This site sets a mixed chemical problem. A greasy patch, built from F6, L8, I15 and I21 on the strands, W51 on a helix, and W54 and L71 in loops, sits among acids: D17, E18 and D19 in one loop, D44 in another, E43 and E47 on a helix. A binder must bury oily surface and also answer a good deal of negative charge. The target is a DUF6894 family protein from Microvirga massiliensis, and the binder is a nanobody, which reaches it through three loops, CDR1, CDR2 and CDR3. Every structure and every binding outcome here comes from a prediction model, not from an experiment.

Target sequence: MARYFFHLFGGPDVILDEDGIEIGDFEEARTEVKRTIGQLQCEDPAEASKWKGWNLEVVDRFGKVALSISLDEKPERLHSARPQL
Starting binder sequence: QVKLEESGGGSVQTGGSLRLTCAASGRTSSIYRMGWFRQAPGKEREFVSGINRSGSYTGYADSVKGRFTISRDNAKNTVDLQMNSLKPEDTAIYYCAASPFPLNSSREEIFSYWGQGTQVTVSS

The two are predicted to dock like this:
Amino acid sequence: MARYFFHLFGGPDVILDEDGIEIGDFEEARTEVKRTIGQLQCEDPAEASKWKGWNLEVVDRFGKVALSISLDEKPERLHSARPQL
Amino acid sequence: QVKLEESGGGSVQTGGSLRLTCAASGRTSSIYRMGWFRQAPGKEREFVSGINRSGSYTGYADSVKGRFTISRDNAKNTVDLQMNSLKPEDTAIYYCAASPFPLNSSREEIFSYWGQGTQVTVSS
């Protein structure tokens, strides 16, 4: 278990995670966060557009960045043989 | 596409209890954190409590710590706020809110979806 902080950065604007979250399986948490943001972008583009230019940065208790996700970008299926991802 | 509906509001005496329920429907897969805000007459809306999808990470405003308990039932897509030891200062419209982001923040900006609110009135 390690504590991580999930900060939002939008150029000069910042929304800090004040308390952090205890995470036992970081890779599982990383996958879930990416999935949830991707679903926001696909399913509610009007709301997602409010976050253009923002990043979600996940930092450990020492301030080291463990993950940075752009809220502008999502996985894009190009030339996929499968009907859904 | 996310719809939030609050219930359980009403009137009680000082020292009483109420349980609020928020039901989420629609495209709920984009919801990570749910919470409650309240707005008293003539005041700005303020954070009351929040809970992550797992139910392991809860937050409370200082004014309600020890009196209010938030819980989440993912099978029902509901979030409850058990409010005990109610005071006249708790009188407000209580709003359910939802965020796609996991961060523990009281900032309204991270909450993308809002209910219409339910009135809680605590009399002396």

Binder residues are numbered straight along this chain, not by an antibody scheme. The parent is the best design so far; a variant replaces it only when predicted to bind better.

We begin in CDR1 with S29T. In the parent, S29 hydrogen-bonds to target E43. According to the prediction, the S29T variant binds the target no differently from the parent, which stays. T29 only grazes R35, T36, Q39 and E43, and Y32 of the binder loses its packing on E32 and T36. The serine's hydrogen bond probably contributes little.

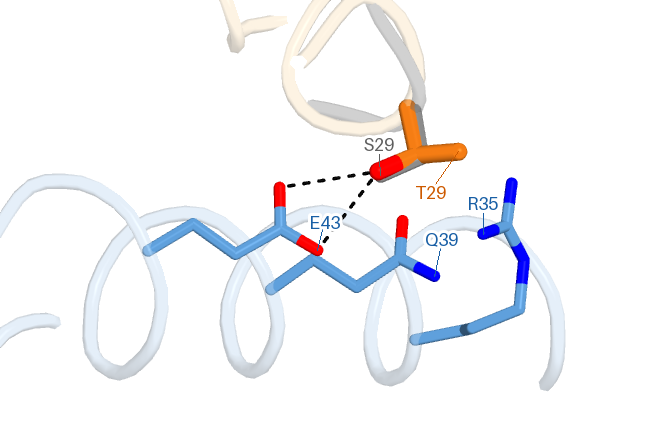
S29T in close-up, with the old side chain gray, the new one orange, and target residues R35, Q39 and E43 blue. Here and below, any dashes link polar atoms that lie close in one sampled model; only those that persist from model to model count as bonds in the text.

The next change is E109V, in CDR3. E109 makes only slight contact with target I15 and W51. Against the parent, E109V likely ties on binding, so the parent is kept. V109 does pack on I15 and W51, as an oily side chain should, but the extra contact brings no predicted gain.

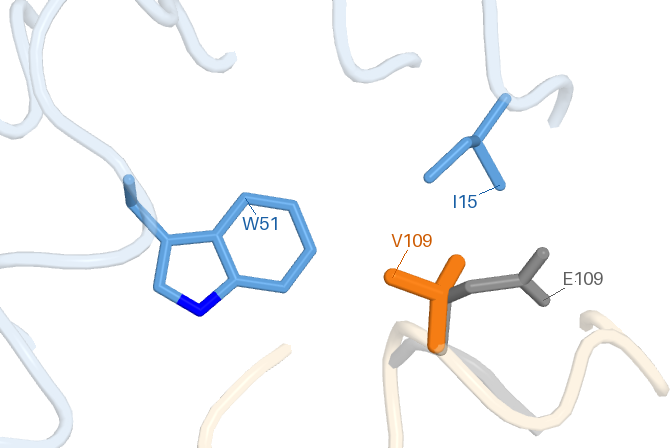
E109V in close-up, with target residues I15 and W51.

S29G/Y113R pairs a CDR1 change with one in CDR3. S29 hydrogen-bonds to target E43, and Y113 to target D44. The S29G/Y113R mutation is predicted to spare affinity for the target, and the parent carries on. G29 has no side chain to offer E43, while R113 forms a salt bridge with D44. One may offset the other, but the pair cannot tell us.

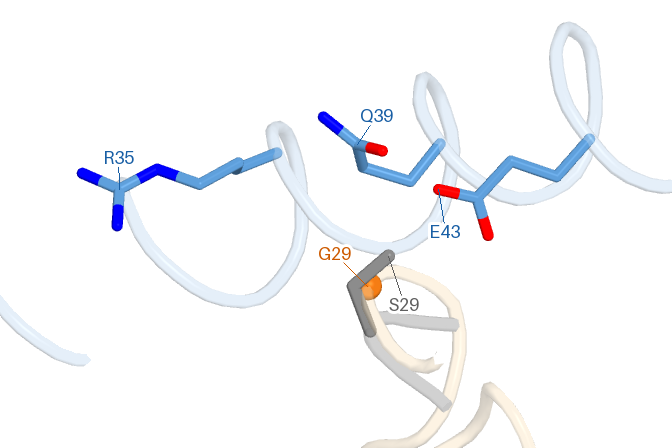
S29G in close-up, with target residues R35, Q39 and E43.

P100F/P102L changes two CDR3 prolines. P100 packs on target L40, and P102 on target F6. According to the prediction, the P100F/P102L variant binds the target no differently from the parent, which remains in place. F100 now reaches T36, L40 and W51, and L102 covers F6 and V33. More greasy contact is evidently not enough by itself here.

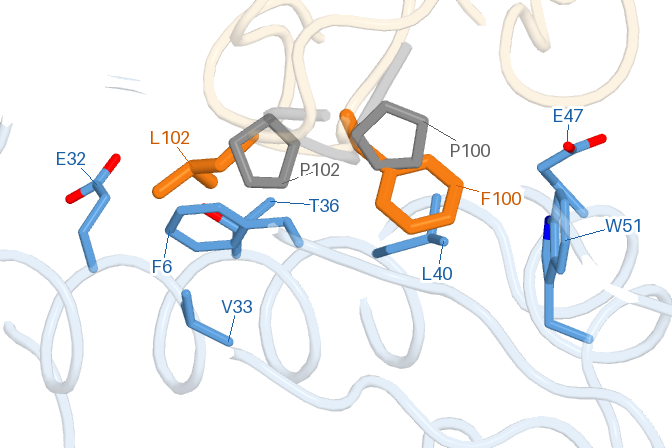
P100F and P102L in close-up, with target residues F6, E32, V33, T36, L40, E47 and W51.

Y57F/L103G/N104D touches CDR2 and the middle of CDR3. Y57 packs on target I21 and E22 and hydrogen-bonds to the backbone of E22. L103 packs on F6, L8, I15 and D17. N104 hydrogen-bonds with D17, E18 and G20. Against the parent, Y57F/L103G/N104D likely loses on binding, and the parent stays. G103 gives up the greasy packing, and D104 sets a negative charge close to target D19. Either could hurt; the three changes are not separated.

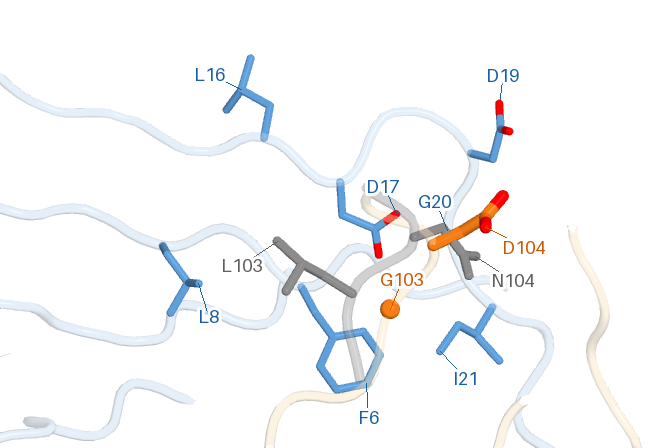
L103G and N104D in close-up, with target residues F6, L8, L16, D17, D19, G20 and I21.

Y32N/S112G trims one side chain in CDR1 and one in CDR3. Y32 packs on target E32 and T36; S112 packs on target E47 and hydrogen-bonds to it. The Y32N/S112G mutation is predicted to spare affinity for the target, and the parent is unchanged. N32 and G112 keep only glancing contact, so the model seems to place little weight on what was removed.

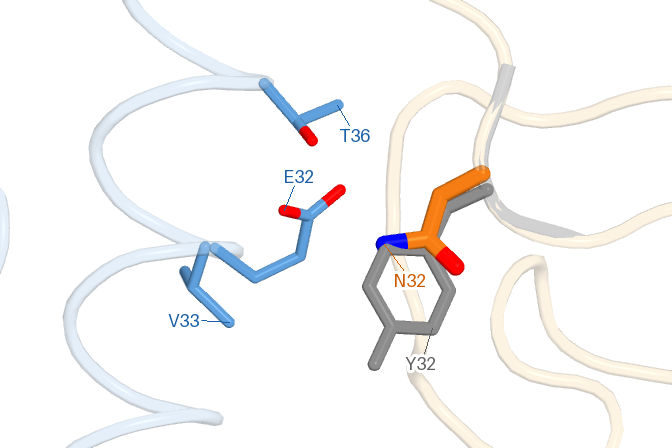
Y32N in close-up, with target residues E32, V33 and T36.

S112N revisits that CDR3 position alone. S112, again, packs on target E47 and hydrogen-bonds to it. According to the prediction, the S112N variant binds the target worse than the parent, which is retained. N112 still packs on E47 but loses the hydrogen bond. Since S112G also lost that bond without a predicted penalty, the larger size of asparagine is the likelier culprit.

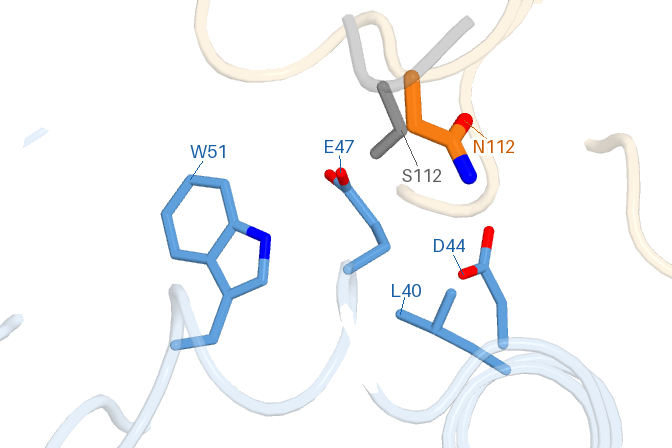
S112N in close-up, with target residues L40, D44, E47 and W51.

L103F/S112T/Y113S makes three changes along CDR3. L103 packs on target F6, L8, I15 and D17, S112 bonds to E47, and Y113 hydrogen-bonds to D44. Against the parent, L103F/S112T/Y113S likely loses on binding, and by a wide margin; the parent stays. The model cannot settle on a placement for this variant, so there are no contacts to interpret and no way to single out one change.

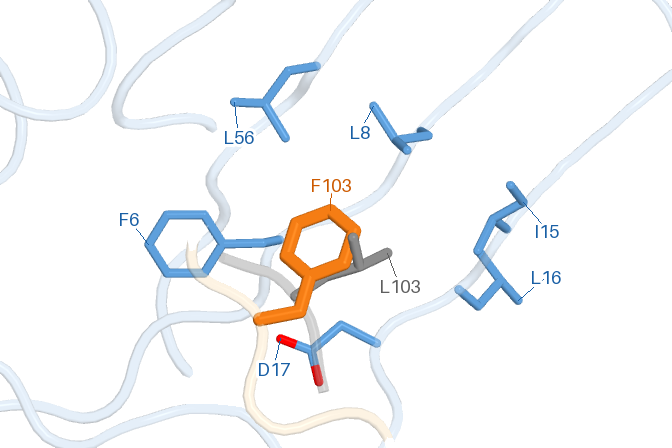
L103F in close-up, with target residues F6, L8, I15, L16, D17 and L56.

R53S/E109K combines CDR2 with CDR3. R53 forms a salt bridge with target E32 and a hydrogen bond to T36, though it also lies near the like charge of R35. E109 only brushes I15 and W51. The R53S/E109K mutation is predicted to boost affinity for the target, and this variant becomes the parent. S53 has no steady contact. K109 packs on I15, K50, W51 and W54 and hydrogen-bonds to the backbone of K50. Those new contacts probably outweigh what R53 gave up, though the two changes are not tested apart.

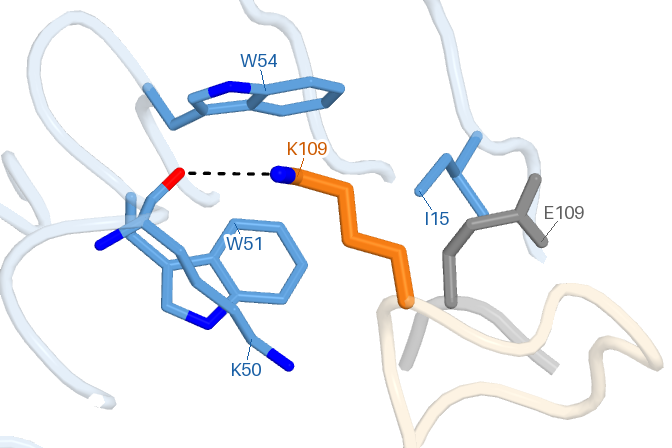
E109K in close-up, with target residues I15, K50, W51 and W54.

K109L tests the new lysine directly. K109 packs on target I15, K50, W51 and W54, and bonds with the backbone of K50. According to the prediction, the K109L variant binds the target far worse than the parent, which is kept. L109 still covers I15, W51 and W54, but the hydrogen bonds to K50 are gone. Greasy contact alone, it seems, does not replace lysine's polar end.

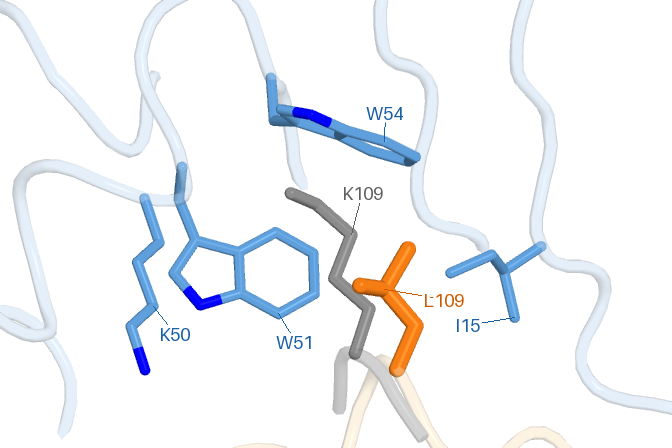
K109L in close-up, with target residues I15, K50, W51 and W54.

N104Y/S105F puts two aromatic residues side by side in CDR3. N104 packs on target D19, and its backbone hydrogen-bonds to D17 and E18; S105 lies loosely by I15, L16 and E18. Against the parent, N104Y/S105F likely loses on binding, and heavily, so the parent remains. No reliable placement emerges. Two bulky rings may simply be too large for this spot, but the model shows no contacts that would confirm it.

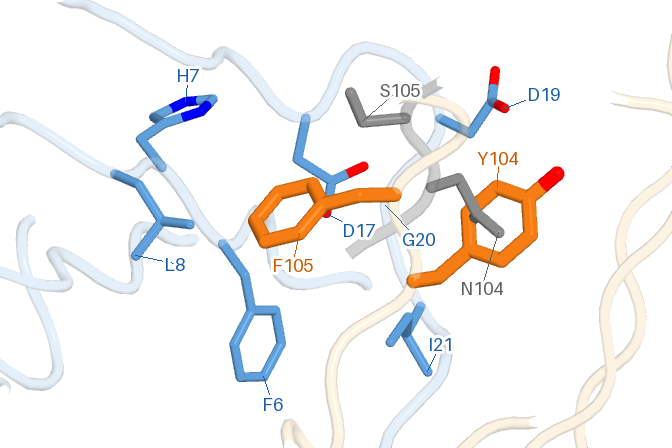
N104Y and S105F in close-up, with target residues F6, H7, L8, D17, D19, G20 and I21.

Y57T/L103D changes CDR2 and CDR3. Y57 hydrogen-bonds to target E18 and packs on D19, while L103 packs on F6, L8, I15 and D17. The Y57T/L103D mutation is predicted to compromise affinity for the target severely, and the parent stays. T57 barely reaches G20 and I21. D103 keeps L8 but brings its negative charge up to D17, where repulsion is likely. The separate shares are unknown.

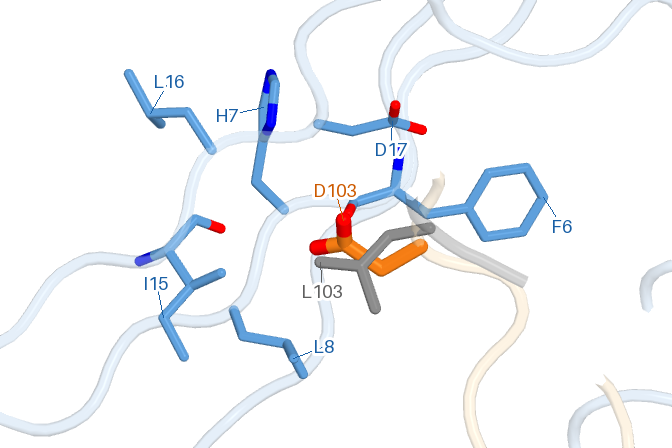
L103D in close-up, with target residues F6, H7, L8, I15, L16 and D17.

S30R/P100R/P102L changes one residue in CDR1 and two in CDR3. S30 skims target T36 and Q39, P100 skims T36 and L40, and P102 packs on F6 and I21. According to the prediction, the S30R/P100R/P102L variant binds the target better than the parent, and it takes over as parent. R30 forms a salt bridge with E43, and R100 with D44 and E47, while L102 keeps the packing on F6 and I21. Positive charge facing these acids is the likely benefit, though the three changes arrive together.

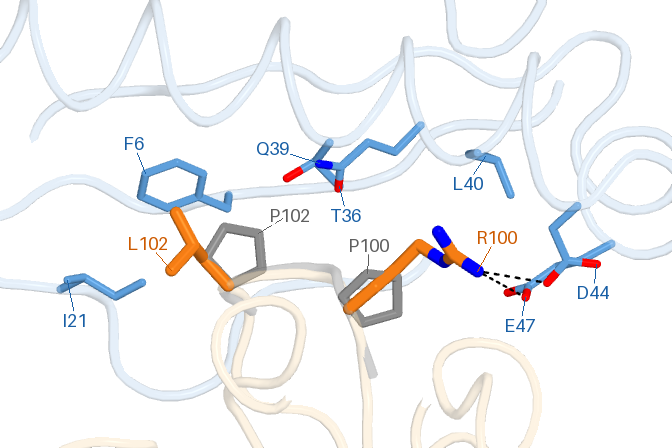
P100R and P102L in close-up, with target residues F6, I21, T36, Q39, L40, D44 and E47.

Y57E/R107L/S112G spans CDR2 and CDR3. Y57 hydrogen-bonds to target E18 and packs on E18 and D19, R107 packs on I15 and hydrogen-bonds to the backbone of V14, and S112 hydrogen-bonds to E47. Against the parent, Y57E/R107L/S112G likely loses on binding by a large margin; the parent stays. The placement is again unreliable. A glutamate at 57 would probably be repelled by E18 and D19, but the blame cannot be assigned.

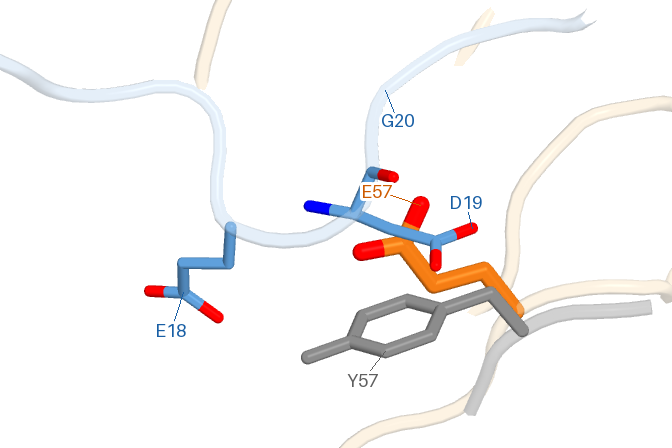
Y57E in close-up, laid onto the parent's pose, with target residues E18, D19 and G20.

R30S/R100P/K109E removes three positive charges, one from CDR1 and two from CDR3. R30 pairs with target E43, R100 with D44 and E47, and K109 packs on I15, W51 and W54 while bonding to the backbone of K50. The R30S/R100P/K109E mutation is predicted to compromise affinity for the target severely, and the parent is kept. The salt bridges vanish, and E109 retains only a hydrogen bond from its own backbone to K50. Losing charge that suits an acidic surface is a likely cause, shared among the three in unknown proportion.

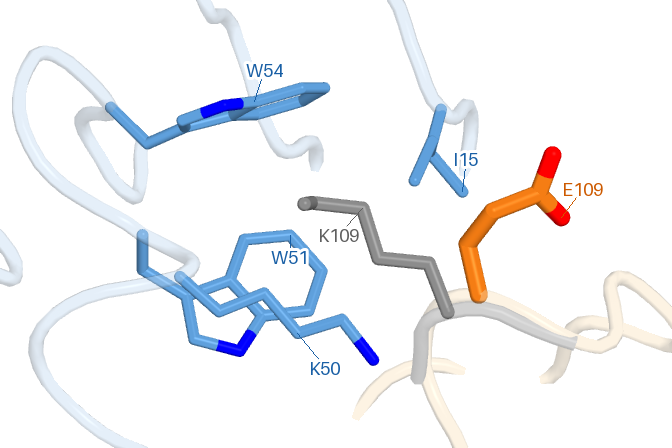
K109E in close-up, with target residues I15, K50, W51 and W54.

R33L is a single change in CDR1. R33 has no steady contact with the target. According to the prediction, the R33L variant binds the target better than the parent, and it becomes the parent. L33 makes no steady contact either. Elsewhere Y32 now packs on I21 and I110 on W51, while L103 lets go of I15. These mixed shifts do not explain the gain.

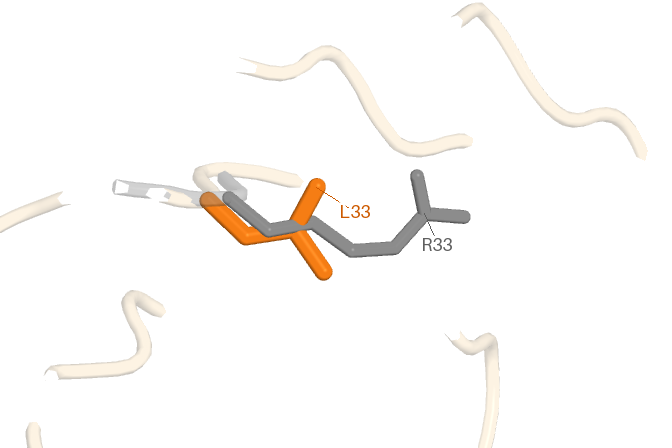
R33L in close-up, with no target residue near enough to be drawn.

R30Y/K109V changes CDR1 and CDR3. R30 forms a salt bridge with target E43 and also packs on and hydrogen-bonds to Q39; K109 packs on I15, W51 and W54 and bonds to the backbone of K50. Against the parent, R30Y/K109V likely loses on binding, again by a large margin, and the parent stays. The model finds no dependable placement. Both changes discard a positive charge, which is a plausible but unseparated cause.

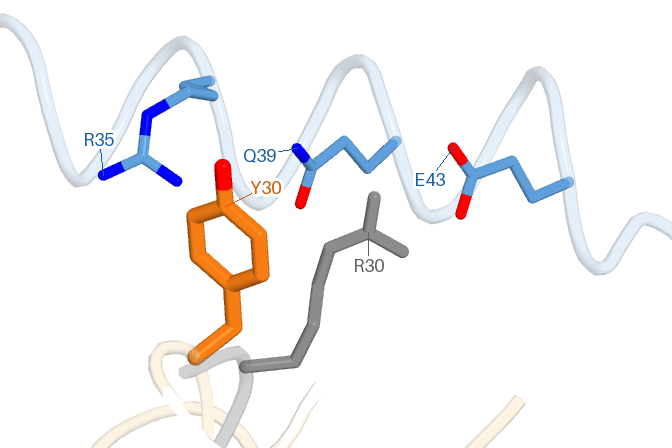
R30Y in close-up, laid onto the parent's pose, with target residues R35, Q39 and E43.

The best design overall is therefore the R33L variant, which also carries S30R, R53S, P100R, P102L and E109K. It is predicted to bind far better than the starting design.

Final binder sequence: QVKLEESGGGSVQTGGSLRLTCAASGRTSRIYLMGWFRQAPGKEREFVSGINSSGSYTGYADSVKGRFTISRDNAKNTVDLQMNSLKPEDTAIYYCAASRFLLNSSREKIFSYWGQGTQVTVSS

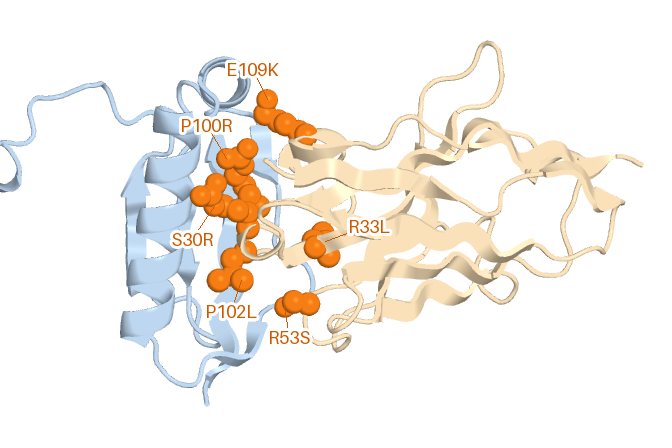
The whole final complex, with the target pale blue, the binder pale orange, and the side chains that differ from the start as orange spheres.

What does this target want from a binder? The predictions favor a greasy CDR3 core edged with positive charge. At 103, leucine covers F6 and L8; glycine, phenylalanine and aspartate there all belong to losing combinations. F101 and L102 add to this oily surface, against W51 and L71 and against F6 and I21. Beside them, N104 bonds with the D17 to G20 loop, and both aspartate and tyrosine at 104 appear in variants that lose.

Position 109 has the clearest lesson: a lysine, long enough to lie along W51 and W54 and polar enough to bond with the backbone of K50. Leucine alone in its place is predicted to be far worse. Arginines at 30 and 100 suit E43 and D44, though they were gained together and never tested singly.

Tyrosine at 57 looks worth keeping, with the caution that phenylalanine, threonine and glutamate were each tried only alongside other changes. Position 112 should stay small, since asparagine alone is predicted to hurt. Position 29 tolerates threonine, and also glycine when paired with Y113R. Leucine at 33 helps for reasons the contacts do not show. Above all, avoid placing negative charge against the D17 to D19 loop, and do not expect added greasy contact to pay off by itself.